Target, the HTH-type transcriptional regulator CmtR from Dermatophilus congolensis: MTSAPTASASPSTSHSEADTTAVLIFRSFADRTRLTIIRRLLLGEQRVVELVNHLGLAQSTVSAHIACMRQSCLLHIRHEGRSTYYSLAAPELTRSLLHAAESLIDSLGAITDPRAAEADA

Starting design, a 63-residue helical minibinder: DDFIDLFLGDAEYYYEKAEKEGKSSEESFERAADKAVAIAKSQSSENPDFDEAKRVFREILSR

The two are predicted to dock like this:
Amino acid sequence: MTSAPTASASPSTSHSEADTTAVLIFRSFADRTRLTIIRRLLLGEQRVVELVNHLGLAQSTVSAHIACMRQSCLLHIRHEGRSTYYSLAAPELTRSLLHAAESLIDSLGAITDPRAAEADA
Amino acid sequence: DDFIDLFLGDAEYYYEKAEKEGKSSEESFERAADKAVAIAKSQSSENPDFDEAKRVFREILSR
Repeated sequence: MTSAPTASASPSTSHSEADTTAVLIFRSFADRTRLTIIRRLLLGEQRVVELVNHLGLAQSTVSAHIACMRQSCLLHIRHEGRSTYYSLAAPELTRSLLHAAESLIDSLGAITDPRAAEADA
Repeated sequence: DDFIDLFLGDAEYYYEKAEKEGKSSEESFERAADKAVAIAKSQSSENPDFDEAKRVFREILSR
């Protein structure tokens, strides 16, 4: 008797649910400013004023991005005394995802720009 | 819960800014609270408990 049920005998419903979640995650990364925030937070947690000053953006703009990242669960907020600190909820997984995206960009750039491939000399 | 965390971050920024401008503690609180409320309203049509968020912020400042 073969162990039948460990394979993908399941309906495609689990793939559909995973795709829905993946879309939400990708939307959270799909913003140039949020990518900058994320890369800054890969260096460690930041106080609110340090993050705002580094980005050089209005506080209300930074706040909107923080709220978005908070809603998608990518961001932890910690309070200590009067200070607020932002950090990534899953920094190592986030780093791996960004690294994979960079590798994909490199691969697609070589394919979509033949001059780039020739310039590697 | 999430609302108060976001509120406190925004309020802290504006409180510290007002302090550096020479405002009194009460003036700094009022400006920070007003700014944090305005930001929250611009981000959502929900009506969270702003009075509780201000109360939590004041308690944090008194520590």

The site on the target combines a helical face (including Val49, Val52, Gln59, Ser60, Ser63 and Ala67) with strands carrying Ile77, His79, Ser83 and Thr84. It is positively charged in places, with Arg70 on a helix and Arg47 and Arg82 in loops. The binder meets it mostly through helix 1, with smaller patches on helices 2 and 3.

All structures and binding outcomes here are computed predictions, not measurements. Each variant is built on the best design so far, the incumbent, and compared with it.

The first swap is isoleucine 39 to phenylalanine, in helix 2, where the isoleucine rests against the target's Ser60. In the model, this appears to impair binding. The variant has no reliable placement on the target, so there are no contacts to explain the result. The most one can infer is that this particular background does not favor the ring. The starting design remains the incumbent.

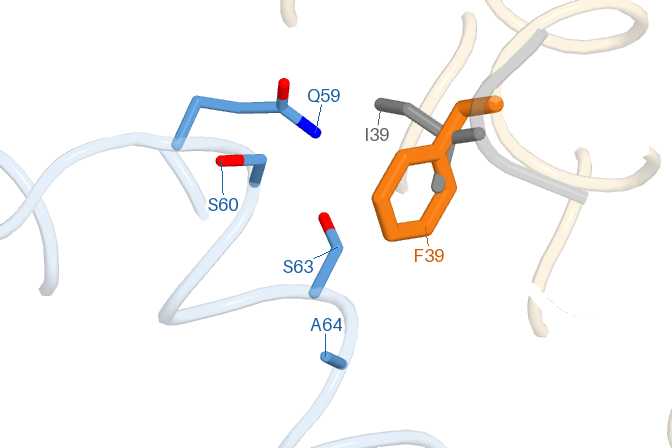
Isoleucine 39 to phenylalanine near the target's Gln59, Ser60, Ser63 and Ala64, with the old side chain gray, the new one orange and target residues blue. Only one of the repeated predictions is pictured each time, with dashes for its possible hydrogen bonds; the discussion ignores those that don't recur across predictions.

Isoleucine 60 to valine changes a helix 3 residue that lies against the target's Arg82. Applied to this binder, the swap is predicted to be strongly detrimental, and no dependable complex emerges. Valine is just one carbon shorter, but that carbon may be needed to reach the arginine's aliphatic stem or to support the binder's own packing. Ile60 stays.

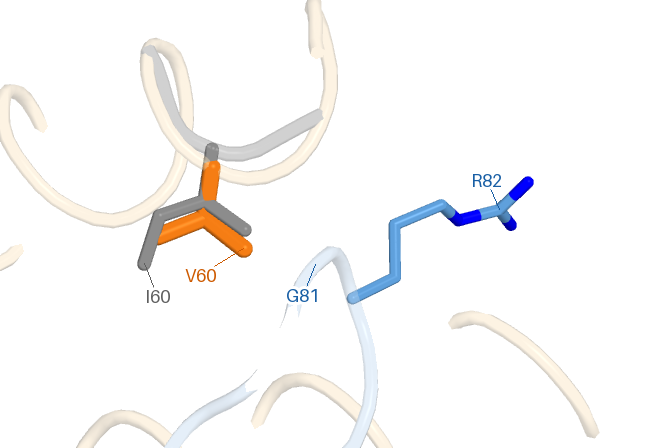
Isoleucine 60 to valine, overlaid on the earlier design's pose, with the target's Gly81 and Arg82.

Glutamate 19 to tyrosine, in helix 1, replaces a residue that forms a salt bridge with the target's Arg82. The computed binding verdict is very unfavorable, and the binder's position becomes uncertain. Tyrosine can stack against an arginine but cannot balance its charge, so the missing acid is a plausible cause. The swap is dropped.

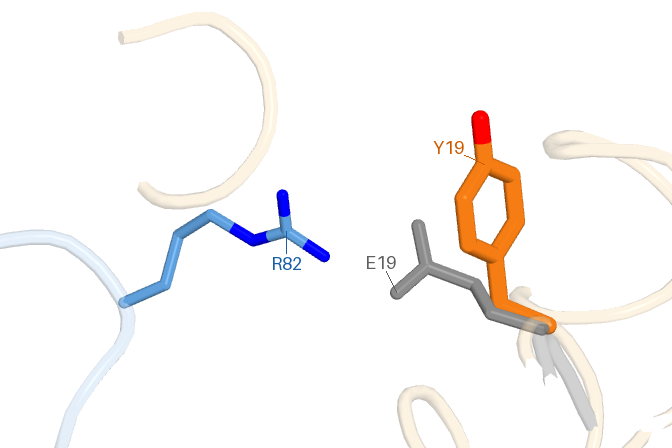
Glutamate 19 to tyrosine, overlaid on the earlier design's pose, with the target's Arg82.

Next comes tyrosine 14 to isoleucine, at a helix 1 position that leans on the target's Gln59. Compared with the incumbent, this variant shows a predicted loss of affinity, with no trustworthy binding geometry. A flat ring probably covers the glutamine better than a short, branched side chain can. The incumbent is unchanged.

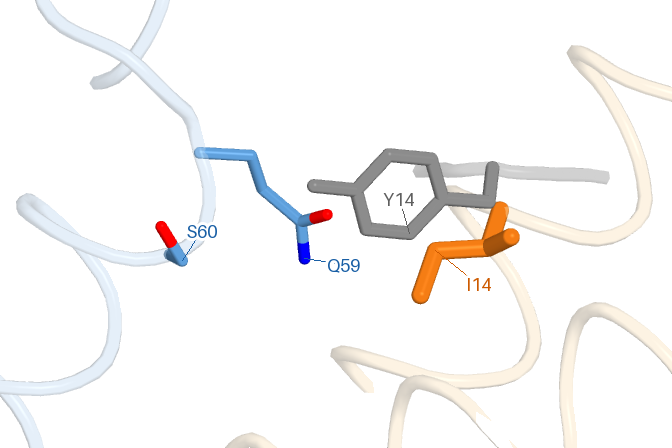
Tyrosine 14 to isoleucine, with the target's Gln59 and Ser60.

Aspartate 10 to serine alters the helix 1 residue that hydrogen bonds to the target's Gln59 and Ser63. This appears to impair modelled binding severely, and the variant does not dock convincingly. Serine is still polar, but its single hydroxyl likely lacks the reach and accepting strength of a carboxylate. Asp10 is retained.

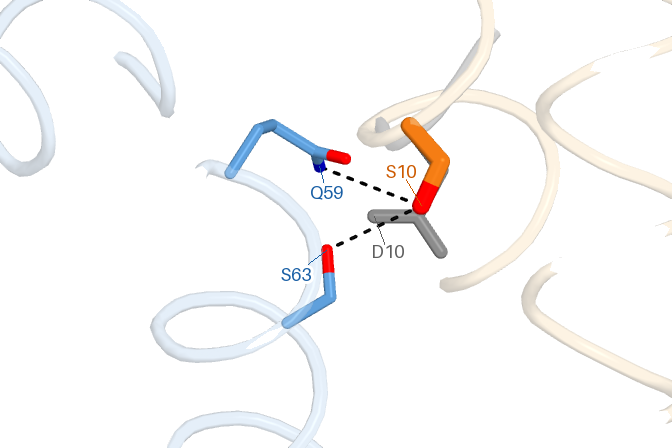
Aspartate 10 to serine, with the target's Gln59 and Ser63.

Glutamate 12 to glutamine involves a well-connected spot on helix 1. The glutamate forms a salt bridge with the target's Arg47, sits against Ser83, and hydrogen bonds to both the backbone and side chain of Thr84. The swap is predicted to be highly detrimental, leaving the complex poorly defined. Glutamine has almost the same shape, which points to the charge and the pair of acceptor oxygens as what matters. Glu12 stays.

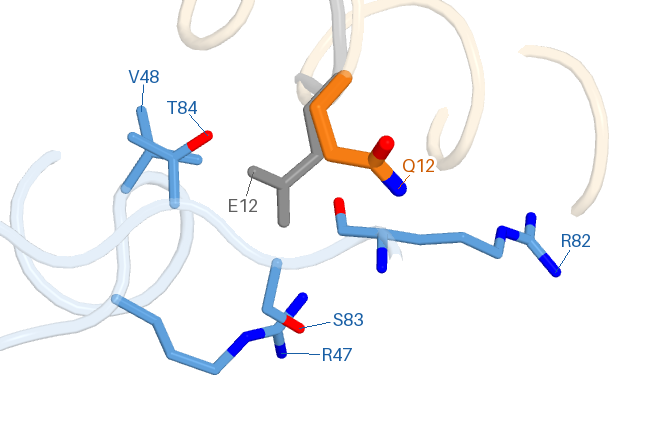
Glutamate 12 to glutamine, overlaid on the earlier design's pose, with the target's Arg47, Val48, Arg82, Ser83 and Thr84.

The next variant combines lysine 35 to glutamate with leucine 61 to glutamate. Lys35, in helix 2, has no persistent target contact, while Leu61, in helix 3, lies against the target's Arg82. For this pair, the predicted verdict is favorable.

Glu61 keeps the packing on Arg82 and adds a salt bridge to it. Glu35 remains out of steady contact, and the binder's Glu16 now touches the target's Val49. The new ion pair is an attractive explanation, but both swaps make the binder more negative opposite an arginine-rich site, so neither can take sole credit. Both go into the new incumbent.

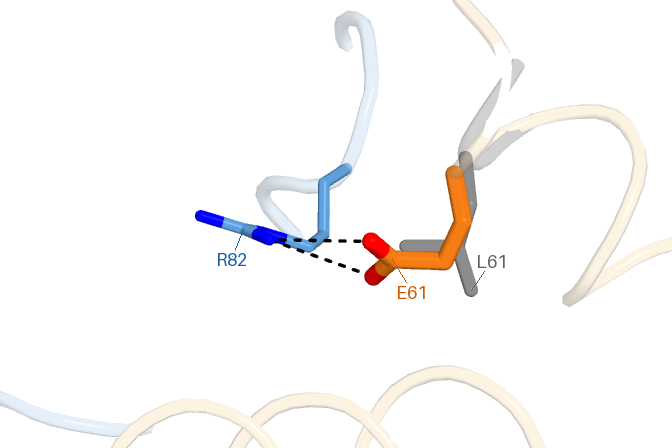
Leucine 61 to glutamate, with the target's Arg82.

Isoleucine 39 to phenylalanine is now tried on this background, where the isoleucine still touches the target's Ser60. Relative to the incumbent, the variant shows a gain in predicted affinity.

The ring covers both Ser60 and Ser63 of the target, and contacts shift along helix 1. The binder's Glu12 gains a hydrogen bond to Ser83, its Tyr14 gains one to Gln59, and its Tyr13 reaches Val48. Meanwhile, its Asp5 loses a salt bridge to Arg70, its Leu6 leaves Ile66, and its Asp10 gives up the bond to Gln59. Since the same swap fared worse earlier, the broader packing may pay off only once the two added glutamates help settle the binder. Phe39 is carried forward.

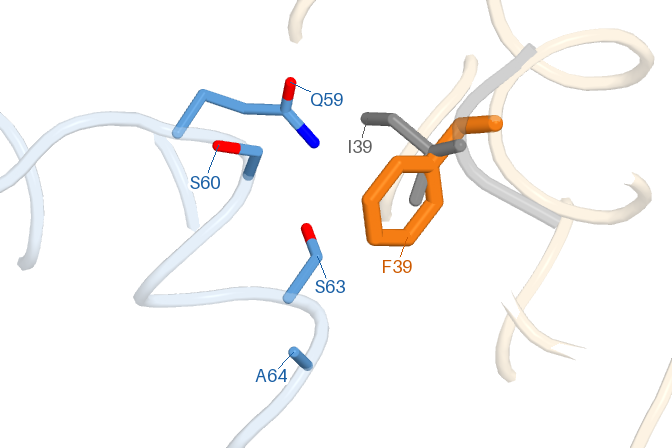
Isoleucine 39 to phenylalanine, with the target's Gln59, Ser60, Ser63 and Ala64.

Phenylalanine 39 to tyrosine adds a hydroxyl to the ring lying over the target's Ser60 and Ser63. This appears to weaken binding in the calculation. Tyr39 keeps that packing and even adds hydrogen bonds to the target backbone at Ser60 and Ala64, so the contacts alone don't explain the loss. Perhaps the bonds fail to repay the cost of stripping water from the hydroxyl. Phe39 stays.

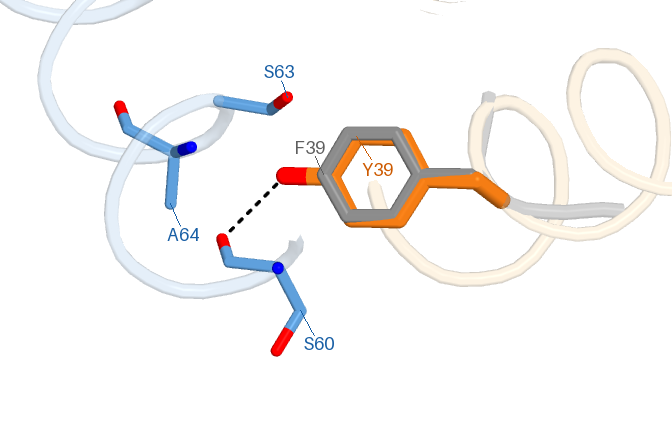
Phenylalanine 39 to tyrosine, with the target's Ser60, Ser63 and Ala64.

Serine 28 to aspartate changes a helix 2 residue with no lasting target contact. On this binder, it is predicted to be very detrimental. Asp28 makes no steady contact either, and the binder's Asp5 actually regains its salt bridge to the target's Arg70, so the interface offers no explanation. Aspartate is often a poor fit within a helix and may disturb the fold. The swap is discarded.

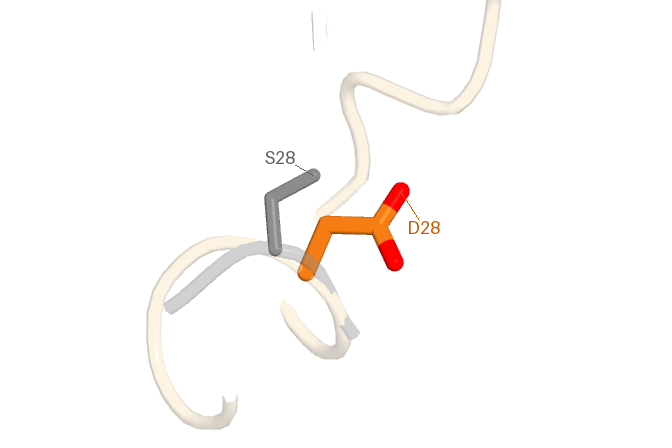
Serine 28 to aspartate, with no target residue close enough to be drawn.

Another variant pairs leucine 6 to isoleucine with glutamate 61 to leucine. Leu6, in helix 1, nestles against the target's Ala67 and Ile77, and Glu61 has both packing and a salt bridge with Arg82. The modelled verdict is strongly unfavorable.

Ile6 touches the target's Arg70 instead of those two nonpolar partners, while Leu61 keeps the Arg82 packing without the ion pair. Poorer hydrophobic fit and lost charge pairing could each contribute, and this variant cannot separate them. Neither swap is kept.

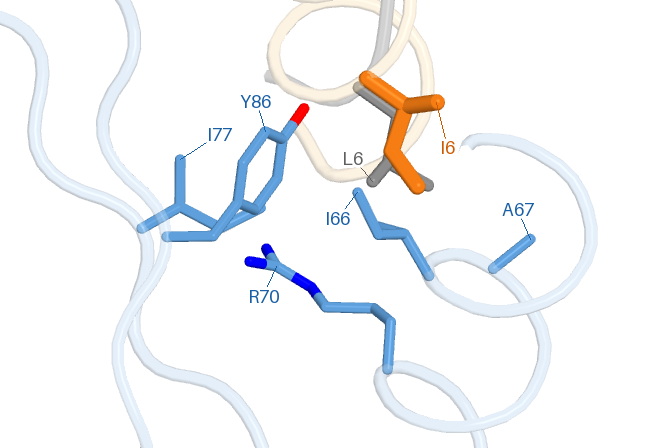
Leucine 6 to isoleucine, with the target's Ile66, Ala67, Arg70, Ile77 and Tyr86.

Glutamate 16 to asparagine replaces the other helix 1 acid paired with the target's Arg47. Against the incumbent, the variant shows a large loss of computed affinity. Asn16 only grazes Arg47 and Arg82. New contacts appear, from the binder's Gly9 backbone, Glu12 and Ile60 to the target's Thr84, Arg82 and Gly81 respectively, but they apparently cannot make up for a shorter, uncharged side chain at position 16. Glu16 remains.

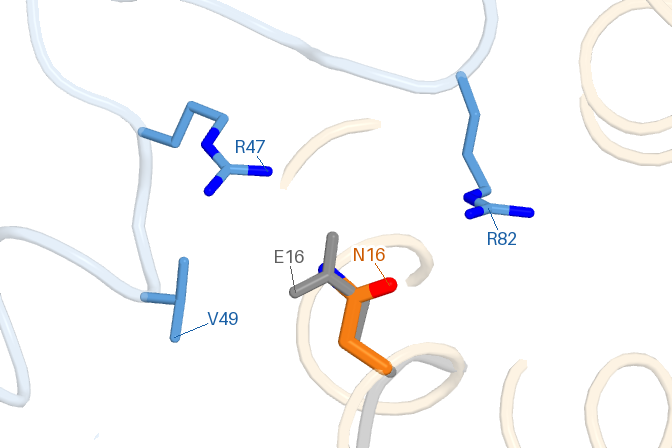
Glutamate 16 to asparagine, with the target's Arg47, Val49 and Arg82.

Phenylalanine 39 to tyrosine is then combined with glutamate 61 to arginine, changing both the ring over the target's Ser60 and Ser63 and the acid paired with its Arg82. Together they appear to impair predicted binding badly, and no credible bound arrangement is found. Tyr39 alone gave a smaller setback, which suggests that Arg61 adds to the damage, probably by putting a positive charge beside Arg82. The incumbent stands.

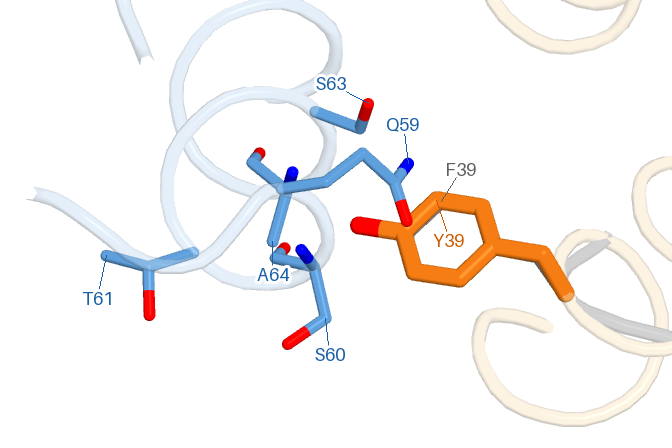
Phenylalanine 39 to tyrosine, overlaid on the earlier design's pose, with the target's Gln59, Ser60, Thr61, Ser63 and Ala64.

Tyrosine 14 to phenylalanine removes the hydroxyl from a residue that both rests on the target's Gln59 and hydrogen bonds to it. The swap is predicted to be beneficial. Phe14 keeps the packing and loses the hydrogen bond. Taken with the isoleucine result, this suggests that the ring is the useful part, while the hydroxyl may cost more in desolvation than it returns. This variant becomes the incumbent.

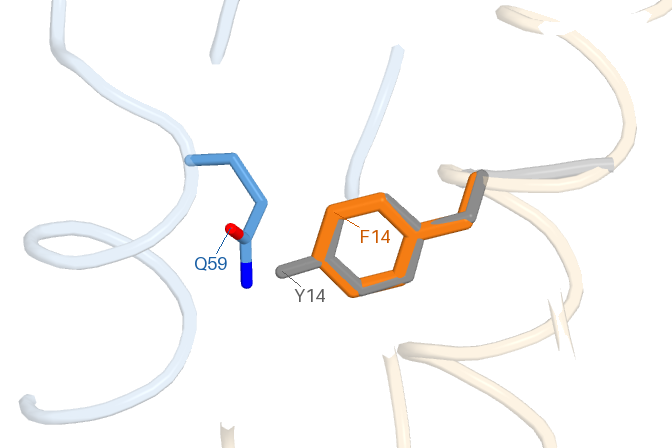
Tyrosine 14 to phenylalanine, with the target's Gln59.

Glutamate 12 to alanine cuts back a side chain that now pairs with the target's Arg47, touches and hydrogen bonds to Ser83, and bonds to the Thr84 backbone. The computed verdict is very unfavorable, with no well-defined complex. Alanine can make none of those polar interactions. As with glutamine, the likely lesson is that this spot needs the carboxylate, and Glu12 is kept.

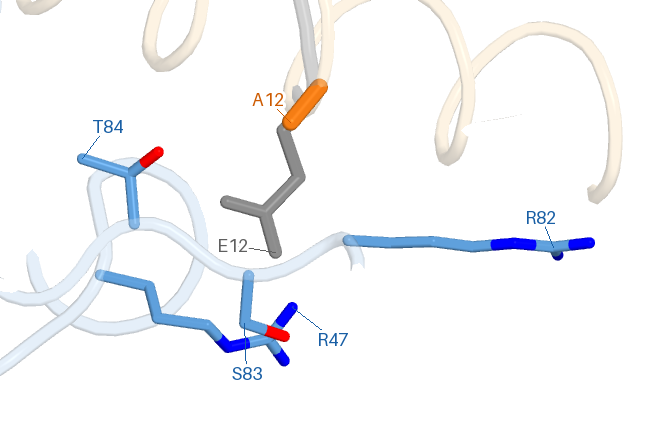
Glutamate 12 to alanine, overlaid on the earlier design's pose, with the target's Arg47, Arg82, Ser83 and Thr84.

Tyrosine 13 to glutamine changes the helix 1 residue that spreads across the target's Val48, Val49, Val52 and Gln59. Compared with the incumbent, the variant shows a steep drop in predicted affinity and cannot be placed with confidence. A slim, polar amide is presumably a poor cover for a cluster of valines. Tyr13 stays.

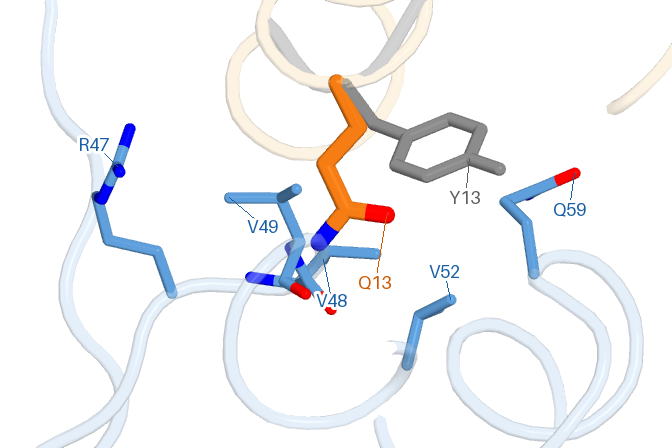
Tyrosine 13 to glutamine, overlaid on the earlier design's pose, with the target's Arg47, Val48, Val49, Val52 and Gln59.

The best design overall carries tyrosine 14 to phenylalanine, lysine 35 to glutamate, isoleucine 39 to phenylalanine and leucine 61 to glutamate. It is predicted to bind far better than the start, with a confidently modelled interface.

Final design: DDFIDLFLGDAEYFYEKAEKEGKSSEESFERAADEAVAFAKSQSSENPDFDEAKRVFREIESR

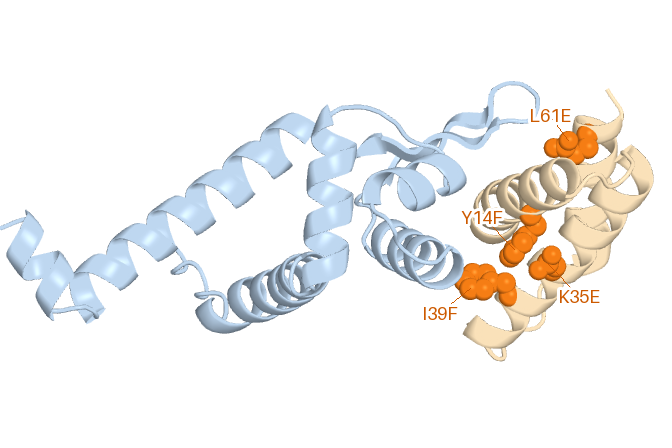
The whole final complex, with the target pale blue, the binder pale orange and the side chains that differ from the start as orange spheres.

For this target, the predictions favor acids facing the arginines. The binder's Glu12 and Glu16 pair with Arg47, with Glu12 also bonding to Ser83 and Thr84, and its Asp10 hydrogen bonds to Ser63. Beside the target's Arg82, they favor Glu61 (only ever changed alongside another swap) and the full length of Ile60. Glu19 mattered in the starting design, although its salt bridge is absent from the final one.

Between these polar anchors, the predictions favor rings: the binder's Tyr13 over the valines, Phe14 on Gln59 and, once Glu35 and Glu61 are present, Phe39 over Ser60 and Ser63. Leu6 against the target's Ala67 is worth keeping, on weaker evidence. The binder's Asp2 pairs with Arg70, and its Asp5 and Leu8 meet His79, but these positions are untested.

The changes to avoid, on these predictions, are neutralizing the interface acids, placing a positive charge by the target's Arg82, and trading the binder's rings for smaller side chains. Hydroxyls on the rings at 14 and 39 are disfavored despite their hydrogen bonds, and so is aspartate at 28, so extra negative charge is not helpful everywhere.